Engineer: The target is a bacterial SDR family oxidoreductase: MVFDNALRSNVYATFFCCRRFAQIRTSAGGGGKMINVTSVHEDIPNVGGADYDCSKGALRMLTRTLALELAPQRTNVNSLAPGMVLTPFNQAAIDDPKLLEEQVQSIPWKRAAQPSEIARLAAFLASSDADYVTGATYVMDGGLQRSLGQGA

The starting design is a 92-residue minibinder: HKKSSKKDLKSVLQEIFLSVADDDNDDDEKLVAKGKKKLRKKFPDKSILYVIAILYLHILVKIRKVGRKNLNIFIVLSDPGGTIPIELKSKR

Predicted complex (target, then binder):
């Protein structure tokens, strides 16, 4: 039930959108860059999170597979996975420095990212400076994924 | 009655991208503020769609210079609420 909905909303929808873009690029003679951005605000699994974990694994493999399939036409396919990002979702922490300090203790860099920092890597992946970059996942999390007791 | 949907978000974000695409000299923060005003008209400030839109807005503003030189860029945001694709084409 919940597991099937996560696959439908995250994996199948992403696949169909990527396939449509790939078809458009093939018809246009190739090129183009695909960037899959995963929000990590609620991606950290808790009890009952197997559906999100499986979805993330599937999306990672989707990026890799599409990168290989679209390489002959020079269409880049990459993923960007942010950690904690200061958006209105985190308004309580934005408004309360003590709460923010507590929440970032699990992050090795001891801070959350600004949305503009995420945007800079997205812009790099979109640029010609990234022409040789395909099939990769870039985790932007201040080290969070490598720390004890936390995943992203 | 159709609830405010991901199509509405996609449409608003595409409109914002077109509005900032020619703006080489405005500071990113100013363009983000302009985009936030448009987003607030369509989405409550605390709705999950508005939160998702803020990250997209920063990405669109930053990418505006990259996409204008004939790159075809496809950005897909995947989150617990589903997938929102945005296609950016260079103006020329």
């Amino acid at each position: 039930m919940v597991f099937d909905n996560a696959l439908r909303s995250n994996v199948y929808a992403t696949f169909f959108c990527c396939r449509r873009f790939a078809q458009i690029r093939t018809s246009a003679g190739g090129g183009g860059k695909m960037i899959n951005v995963t929000s990590v605000h609620e991606d950290i699994p808790n009890v009952g999170g197997a559906d999100y974990d499986c979805s993330k694994g599937a999306l990672r493999m989707l990026t890799r597979t599409l990168a290989l399939e679209l390489a002959p036409q020079r269409t880049n396919v990459n993923s960007l996975a942010p950690g904690m990002v200061l958006t209105p979702f985190n308004q309580a922490a934005i408004d309360d420095p003590k709460l923010l300090e507590e929440q970032v203790q699990s992050i090795p860099w001891k801070r959350a990212a600004q949305p503009s920092e995420i945007a800079r890597l997205a812009a790099f992946l979109a640029s010609s400076d990234a022409d040789y970059v395909t099939g990769a996942t870039y985790v932007m999390d201040g080290g969070l994924q490598r720390s004890l007791g936390q995943g992203a | 009655h159709k609830k405010s949907s991901k199509k509405d978000l996609k449409s608003v974000l595409q409109e914002i991208f077109l509005s900032v695409a020619d703006d080489d000299n405005d500071d990113d923060e100013k363009l983000v503020a302009k985009g936030k005003k448009k987003l607030r008209k369509k989405f409550p400030d605390k709705s999950i769609l508005y939160v998702i839109a803020i990250l997209y807005l920063h990405i669109l503003v930053k990418i505006r210079k990259v996409g204008r030189k004939n790159l075809n860029i496809f950005i897909v945001l995947s989150d617990p609420g589903g997938t929102i694709p945005i296609e950016l084409k260079s103006k020329r």

How does it sit?

Analyst: All structures and binding effects here are computed, not measured. The binder's first strand pairs with the target's strand at Lys33, Ile35 and Val37. Its third helix lies across target Pro88, Phe89 and the stretch from Pro115 to Ala126, while its second strand covers the target helix bearing Thr14, Cys17 and Phe21.

Engineer: What do the binder edits p.Ile59Leu, p.Val76Ile and p.Ser78Arg do?

Analyst: Ile59 touches target Ala119 and Ala122, Val76 and Ser78 pair with the target strand, and Ser78 hydrogen-bonds to target Thr14. The mutant is predicted to be very harmful, with no reliable placement. Arginine may crowd the strand pairing, but no edit is isolated.

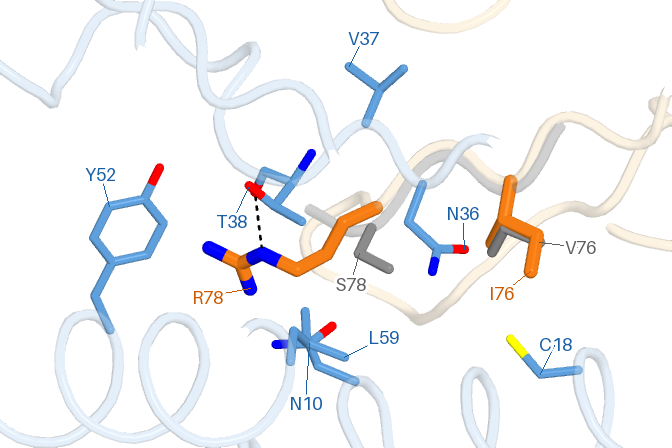
Binder edits p.Ser78Arg and p.Val76Ile (old side chains gray, new orange) near target Asn10, Val37 and Tyr52 (blue). Only one of the repeated predictions is pictured each time, with dashes for its possible hydrogen bonds; the text follows the consensus of the predictions, so the two can differ.

Engineer: And p.Ile73Phe, p.Leu77Phe and p.Gly82Ser?

Analyst: Ile73 rests on target Ala126 and Leu77 on Val37, while Gly82 grazes target Ser9 and Asn10. The set is predicted to be severely harmful. No dependable pose emerges, so added bulk is only a guess at the cause.

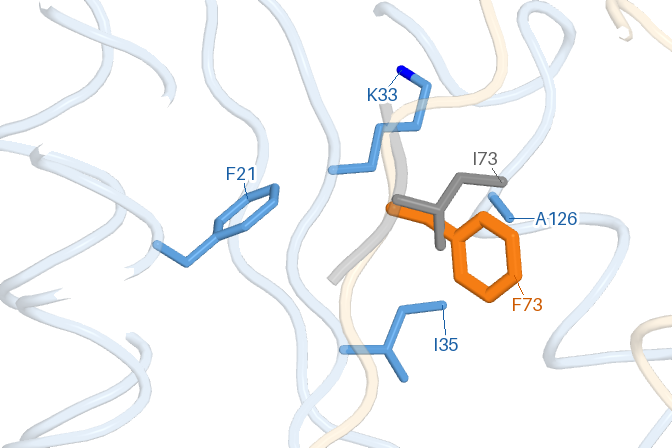
The p.Ile73Phe edit near target Lys33, Ile35 and Ala126.

Engineer: What about p.Lys62Glu alone?

Analyst: Lys62 lies against target Ala119, Arg120 and Ala123. Reversing its charge is predicted to be harmless but no gain, so the parent sequence stays. Glutamate keeps the first two contacts without a salt bridge, suggesting charge matters little here.

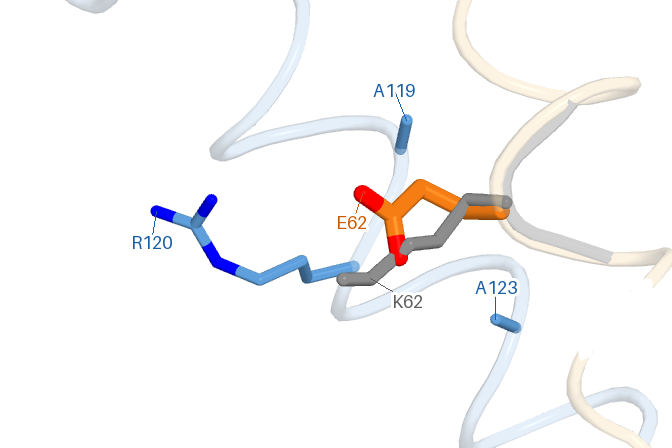
The p.Lys62Glu edit beside target Ala119, Arg120 and Ala123.

Engineer: How do p.Ile59Phe, p.Leu77Ile and p.Thr83Asn fare?

Analyst: Ile59 covers target Ala119 and Ala122, and Leu77 meets Val37. Thr83 hydrogen-bonds to target Ser9 and Thr14 and touches Ala13. Together they are predicted to be harmful. Phe59 additionally reaches target Val37 and Ile118, but binder Ile63 leaves Ala126, and Asn83 trades target Ser9 and Ala13 for Asn10. The ring may prop the helix away.

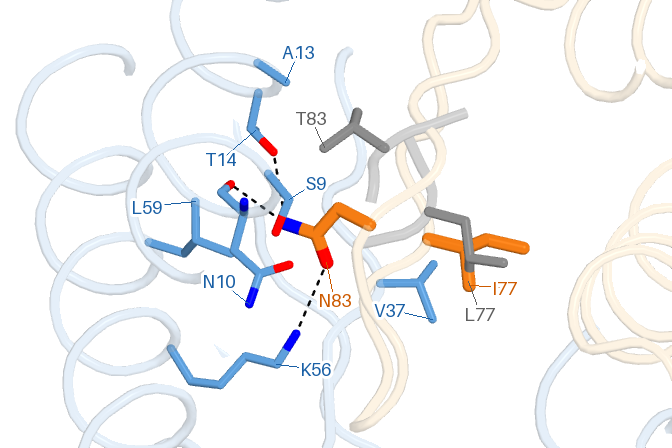
The p.Thr83Asn and p.Leu77Ile edits near target Asn10, Thr14 and Val37.

Engineer: Take p.Ile75Tyr, p.Ser78Asn and p.Pro80Val.

Analyst: Ile75 brushes target Ile35 and Val37, Ser78 bonds to Thr14 and Val37, and Pro80 leans on Tyr52. This mutant is predicted to be highly harmful, and its position is uncertain. Tyrosine might not fit, or the loop might need proline's rigidity.

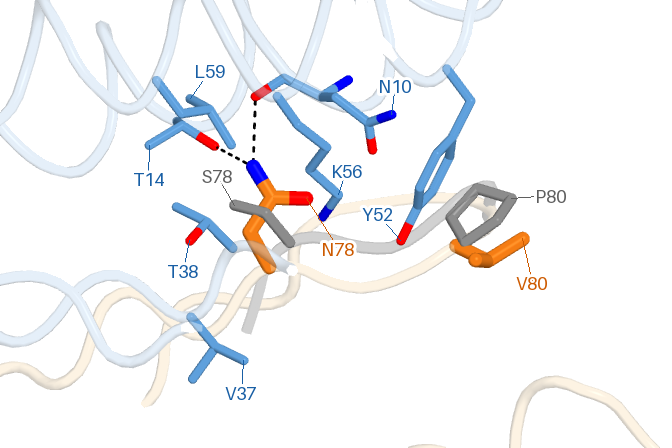
The p.Ser78Asn and p.Pro80Val edits near target Thr14, Val37 and Tyr52.

Engineer: What of p.Lys62Tyr, p.Asn72Gln and p.Ile73Phe?

Analyst: Lys62 contacts target Ala119, Arg120 and Ala123, Asn72 bonds to Arg25 and the Lys33 backbone, and Ile73 touches Ala126. The combination is predicted to be very harmful, without a trustworthy pose. Binder Phe73 has now appeared twice with that result, making it a suspect.

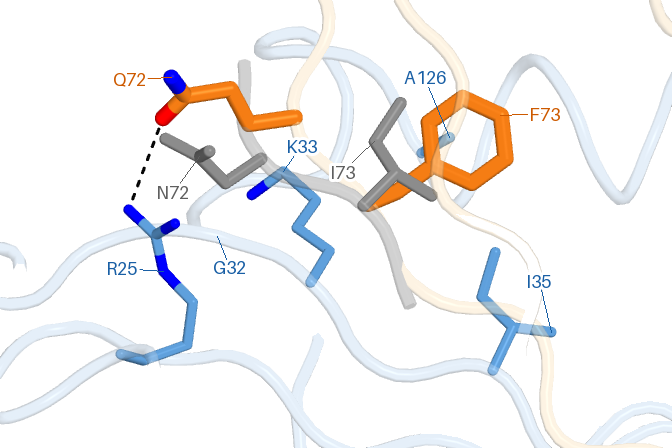
The p.Asn72Gln and p.Ile73Phe edits near target Arg25, Lys33 and Ala126.

Engineer: And p.Pro44Lys, p.Ile63Leu and p.Phe74Leu?

Analyst: Pro44 has no lasting target contact. Ile63 spans target Ala122, Ala123 and Ala126, and Phe74 sits among target Cys17, Cys18, Phe21 and Met34. Overall they are predicted to be harmless, and the parent sequence is unchanged. Leu63 keeps only Ala123, and Leu74 gives up Cys17. Opposing effects could be cancelling.

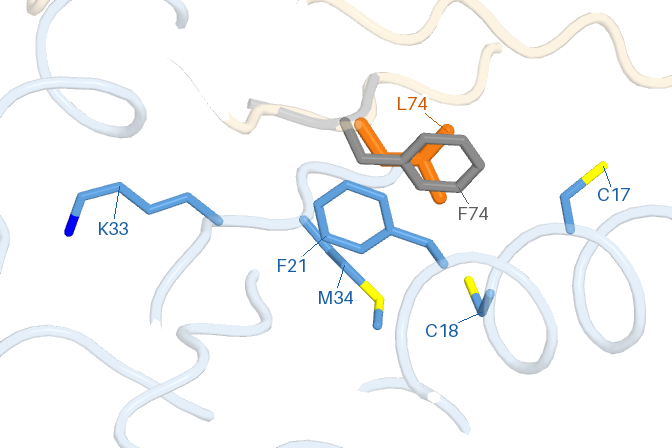
The p.Phe74Leu edit among target Cys17, Cys18, Phe21 and Met34.

Engineer: What does p.Phe74Leu do by itself?

Analyst: Phe74 occupies that hydrophobic patch and pairs with target Lys33 and Ile35. Leucine is predicted to be helpful, and this becomes the parent sequence. It retains the pairing and target Cys18, Phe21 and Met34, while binder Glu87 gains a salt bridge to target Arg20. The smaller side chain probably fits more comfortably, and its earlier companions apparently offset the benefit.

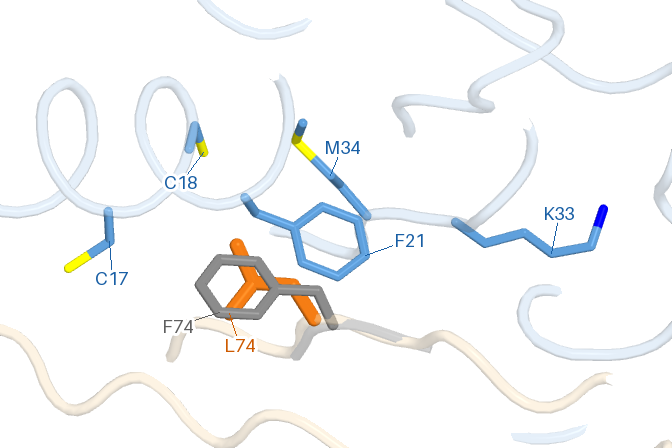
The p.Phe74Leu edit with target Cys18, Phe21, Lys33 and Met34.

Engineer: How about p.Lys46His, p.Leu55Val and p.Glu87Leu?

Analyst: Lys46 makes no stable contact, Leu55 covers target Pro115 and Ile118, and Glu87 meets Arg20 and Phe21. The edits are predicted to be strongly harmful. Val55 hardly reaches its partners, the salt bridge goes, and binder Ile54 leaves target Pro88. Valine may be too short to seat the helix.

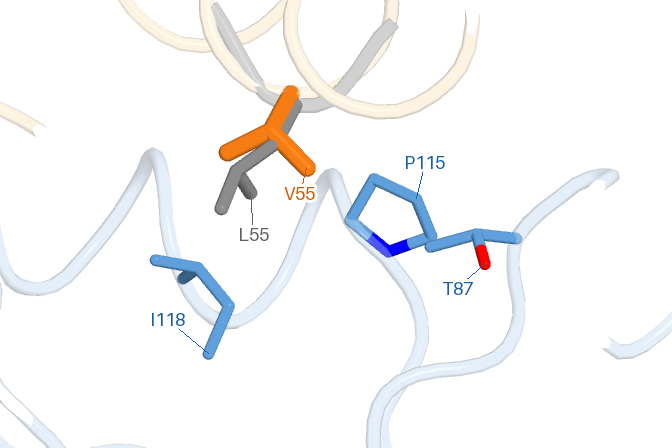
The p.Leu55Val edit near target Thr87, Pro115 and Ile118.

Engineer: And p.Ser78Asn on its own?

Analyst: Ser78 now touches target Asn10 and makes backbone bonds to Val37 and Lys56. The swap is predicted to be harmless, with no advantage, so serine stays. Asparagine keeps the Val37 pairing, bonds to target Thr14 and touches Leu59. That points to its companions in the earlier mutant, although the parent sequence differed.

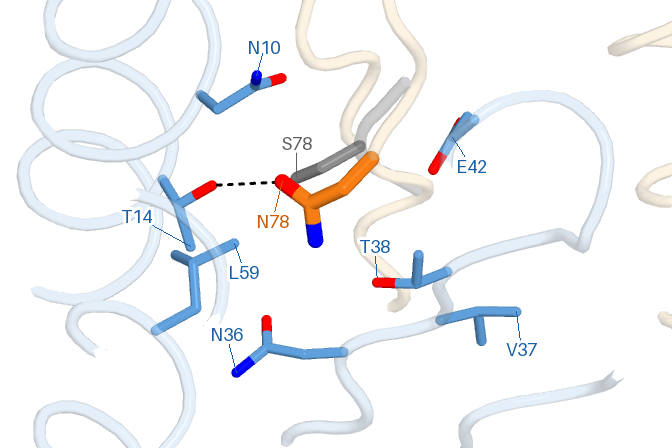
The p.Ser78Asn edit near target Thr14, Val37 and Leu59.

Engineer: What happens with p.Lys62Leu, p.Val66Tyr and p.Leu77Met?

Analyst: Lys62 sits by target Arg120, a like charge, and the neighbouring alanines. Val66 touches target Ala123, Ala126 and Ser127, and Leu77 meets Val37. The mutant is predicted to be very harmful. Met77 keeps its contact, but Leu62 loses Ala123, Tyr66 loses Ala126, and binder Leu55 leaves target Ile118. Perhaps tyrosine is too large for this shallow surface.

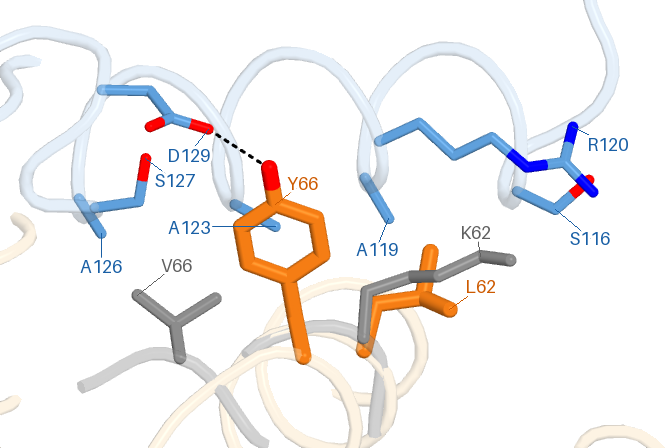
The p.Lys62Leu and p.Val66Tyr edits near target Arg120, Ala123 and Ser127.

Engineer: Consider p.Leu55Phe, p.Ile75Val and p.Val76Asp.

Analyst: Leu55 rests on target Pro115 and Ile118, Ile75 skims the target strand, and Val76 pairs with it while touching Thr14. These are predicted to be severely harmful. The binder shifts: Asp76 forms a salt bridge with target Lys56 but loses the Ile35 pairing, Phe55 leaves Pro115, and binder Asn72 releases target Arg25. The new charge may pull the strand out of register.

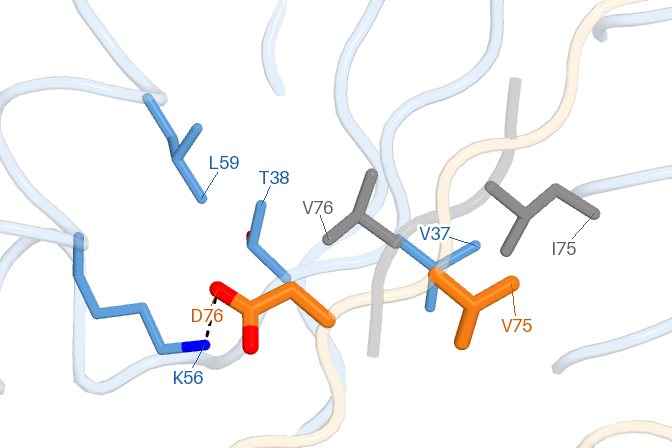
The p.Val76Asp and p.Ile75Val edits near target Val37, Lys56 and Leu59, with the old binder laid onto the new pose.

Engineer: And p.Leu77Trp, p.Pro85Gln and p.Glu87Lys?

Analyst: Leu77 contacts target Val37, Pro85 contacts Cys17, and Glu87 meets Arg20 and Phe21. This set is predicted to be harmful. Trp77 and Gln85 keep their partners, but Lys87 puts positive charge near Arg20, and binder Ser78 loses its Val37 pairing. Repulsion and weaker pairing could both contribute.

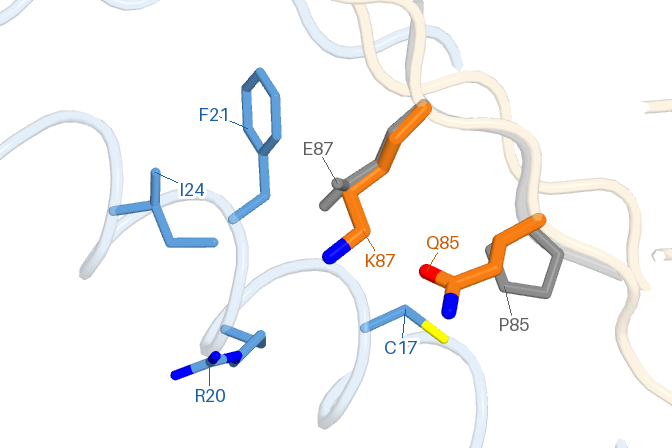
The p.Glu87Lys and p.Pro85Gln edits near target Cys17, Arg20 and Phe21.

Engineer: What about p.His58Leu, p.Pro85Gly and p.Glu87Val?

Analyst: His58 touches target Pro115, Pro85 covers Cys17, and Glu87 has its Arg20 salt bridge. The result is predicted to be highly harmful. Leu58 holds its contact, but Gly85 scarcely meets Cys17, the bridge disappears, and both the binder's helix and its strand pairing lose contacts. Glycine's flexibility may loosen the fold.

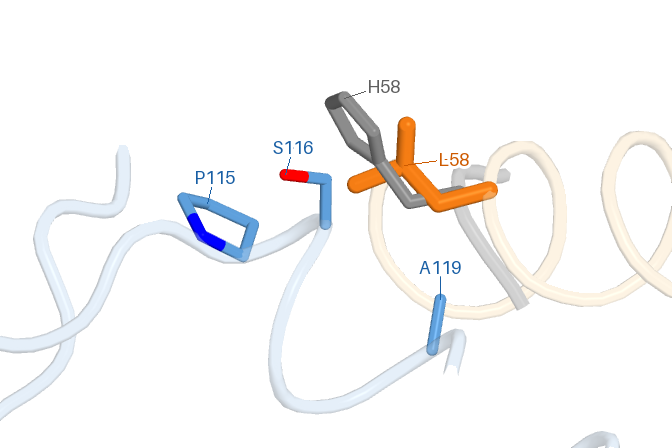
The p.His58Leu edit near target Pro115, Ser116 and Ala119.

Engineer: How do p.Val51Ala, p.Asn72His and p.Asp79Thr fare?

Analyst: Val51 lies on target Pro88 and Phe89, Asn72 bonds to Arg25 and Lys33, and Asp79 makes a backbone bond to Asn10. They are predicted to be very helpful, and all join the parent sequence. Ala51 and His72 preserve those contacts, while Thr79 only grazes Asn10. Binder Ile52 gains target Phe89, and binder Leu55 gains Val40. Alanine may let the helix settle closer, though the credit cannot be divided.

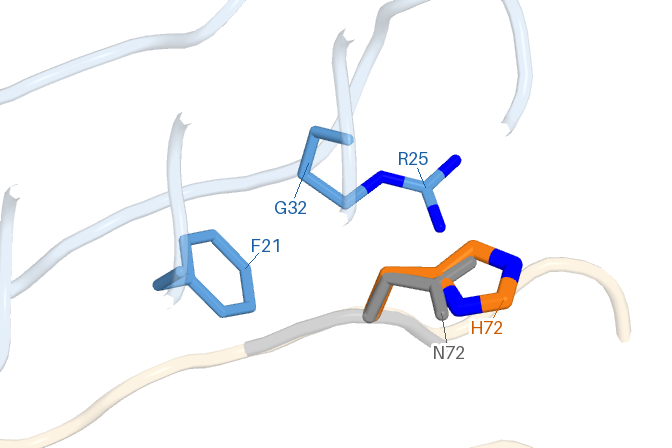
The p.Asn72His edit near target Phe21, Arg25 and Gly32.

Engineer: And p.Val76Asn, p.Leu77Tyr and p.Glu87Val?

Analyst: Val76 pairs with the target strand and touches Thr14, Leu77 meets target Val37 and Val40, and Glu87 contacts Arg20 and Phe21. This mutant is predicted to be helpful and becomes the parent sequence. Asn76 keeps the pairing and adds a hydrogen bond to target Asn36, perhaps something a neutral amide can do without dragging the strand. Tyr77 keeps Val37, and binder Thr83 gains bonds to target Asn10 and Thr14. Val87 forfeits the salt bridge, which seems dispensable.

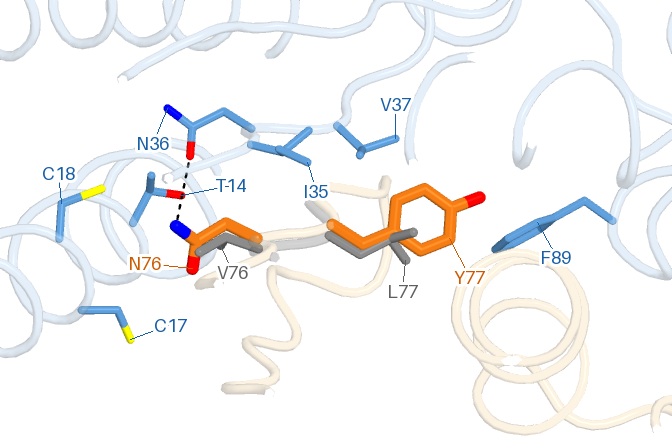
The p.Val76Asn and p.Leu77Tyr edits near target Thr14, Asn36 and Val37.

Engineer: What of p.Ile48Ala, p.Tyr50Leu and p.Ile75Val?

Analyst: Ile48 now touches target Phe89, Tyr50 covers Pro88, and Ile75 brushes the target strand. The edits are predicted to be harmful. Leu50 and Val75 keep similar contacts, but Ala48 and binder Ile52 both lose Phe89, and binder Thr83 loses a bond to target Ser9. Uncovering that aromatic ring is a plausible cost.

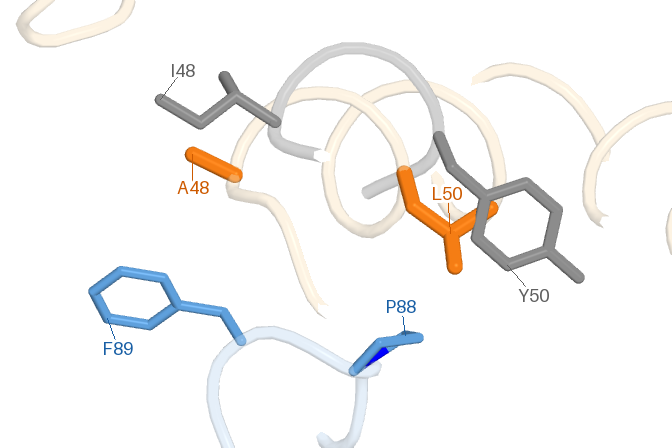
The p.Tyr50Leu and p.Ile48Ala edits beside target Pro88 and Phe89.

Engineer: Which design is best overall?

Analyst: The one carrying p.Val51Ala, p.Asn72His, p.Phe74Leu, p.Val76Asn, p.Leu77Tyr, p.Asp79Thr and p.Glu87Val, predicted to bind far better than the start, with a confidently modelled interface: HKKSSKKDLKSVLQEIFLSVADDDNDDDEKLVAKGKKKLRKKFPDKSILYAIAILYLHILVKIRKVGRKNLHILINYSTPGGTIPIVLKSKR

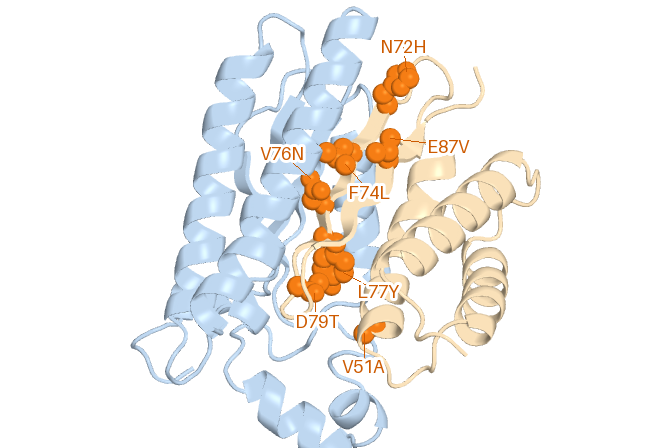
The final complex, with the target pale blue, the binder pale orange and the changed side chains as orange spheres.

Engineer: So what does this target want from a binder?

Analyst: The predictions favor an intact strand pairing with target Lys33, Ile35 and Val37. Along that binder strand, they favor leucine at 74 for the hydrophobic patch, the only isolated gain, plus histidine at 72 by target Arg25 and neutral polar residues at 76 and 78. Binder Thr83 supplies hydrogen bonds near target Asn10 and Thr14.

On the binder helix, they favor hydrophobic cover for target Pro88 and Phe89 from Ile48, Tyr50, Ile52 and a small Ala51, with Leu55, Ile59 and Ile63 along the target's alanine-rich helix. Though the evidence comes from combined edits, they disfavor aromatics at binder 59, 66 and 73, shortening 48 or 55, charge at 76 or 78, lysine at 87, and replacing the prolines at 80 and 85.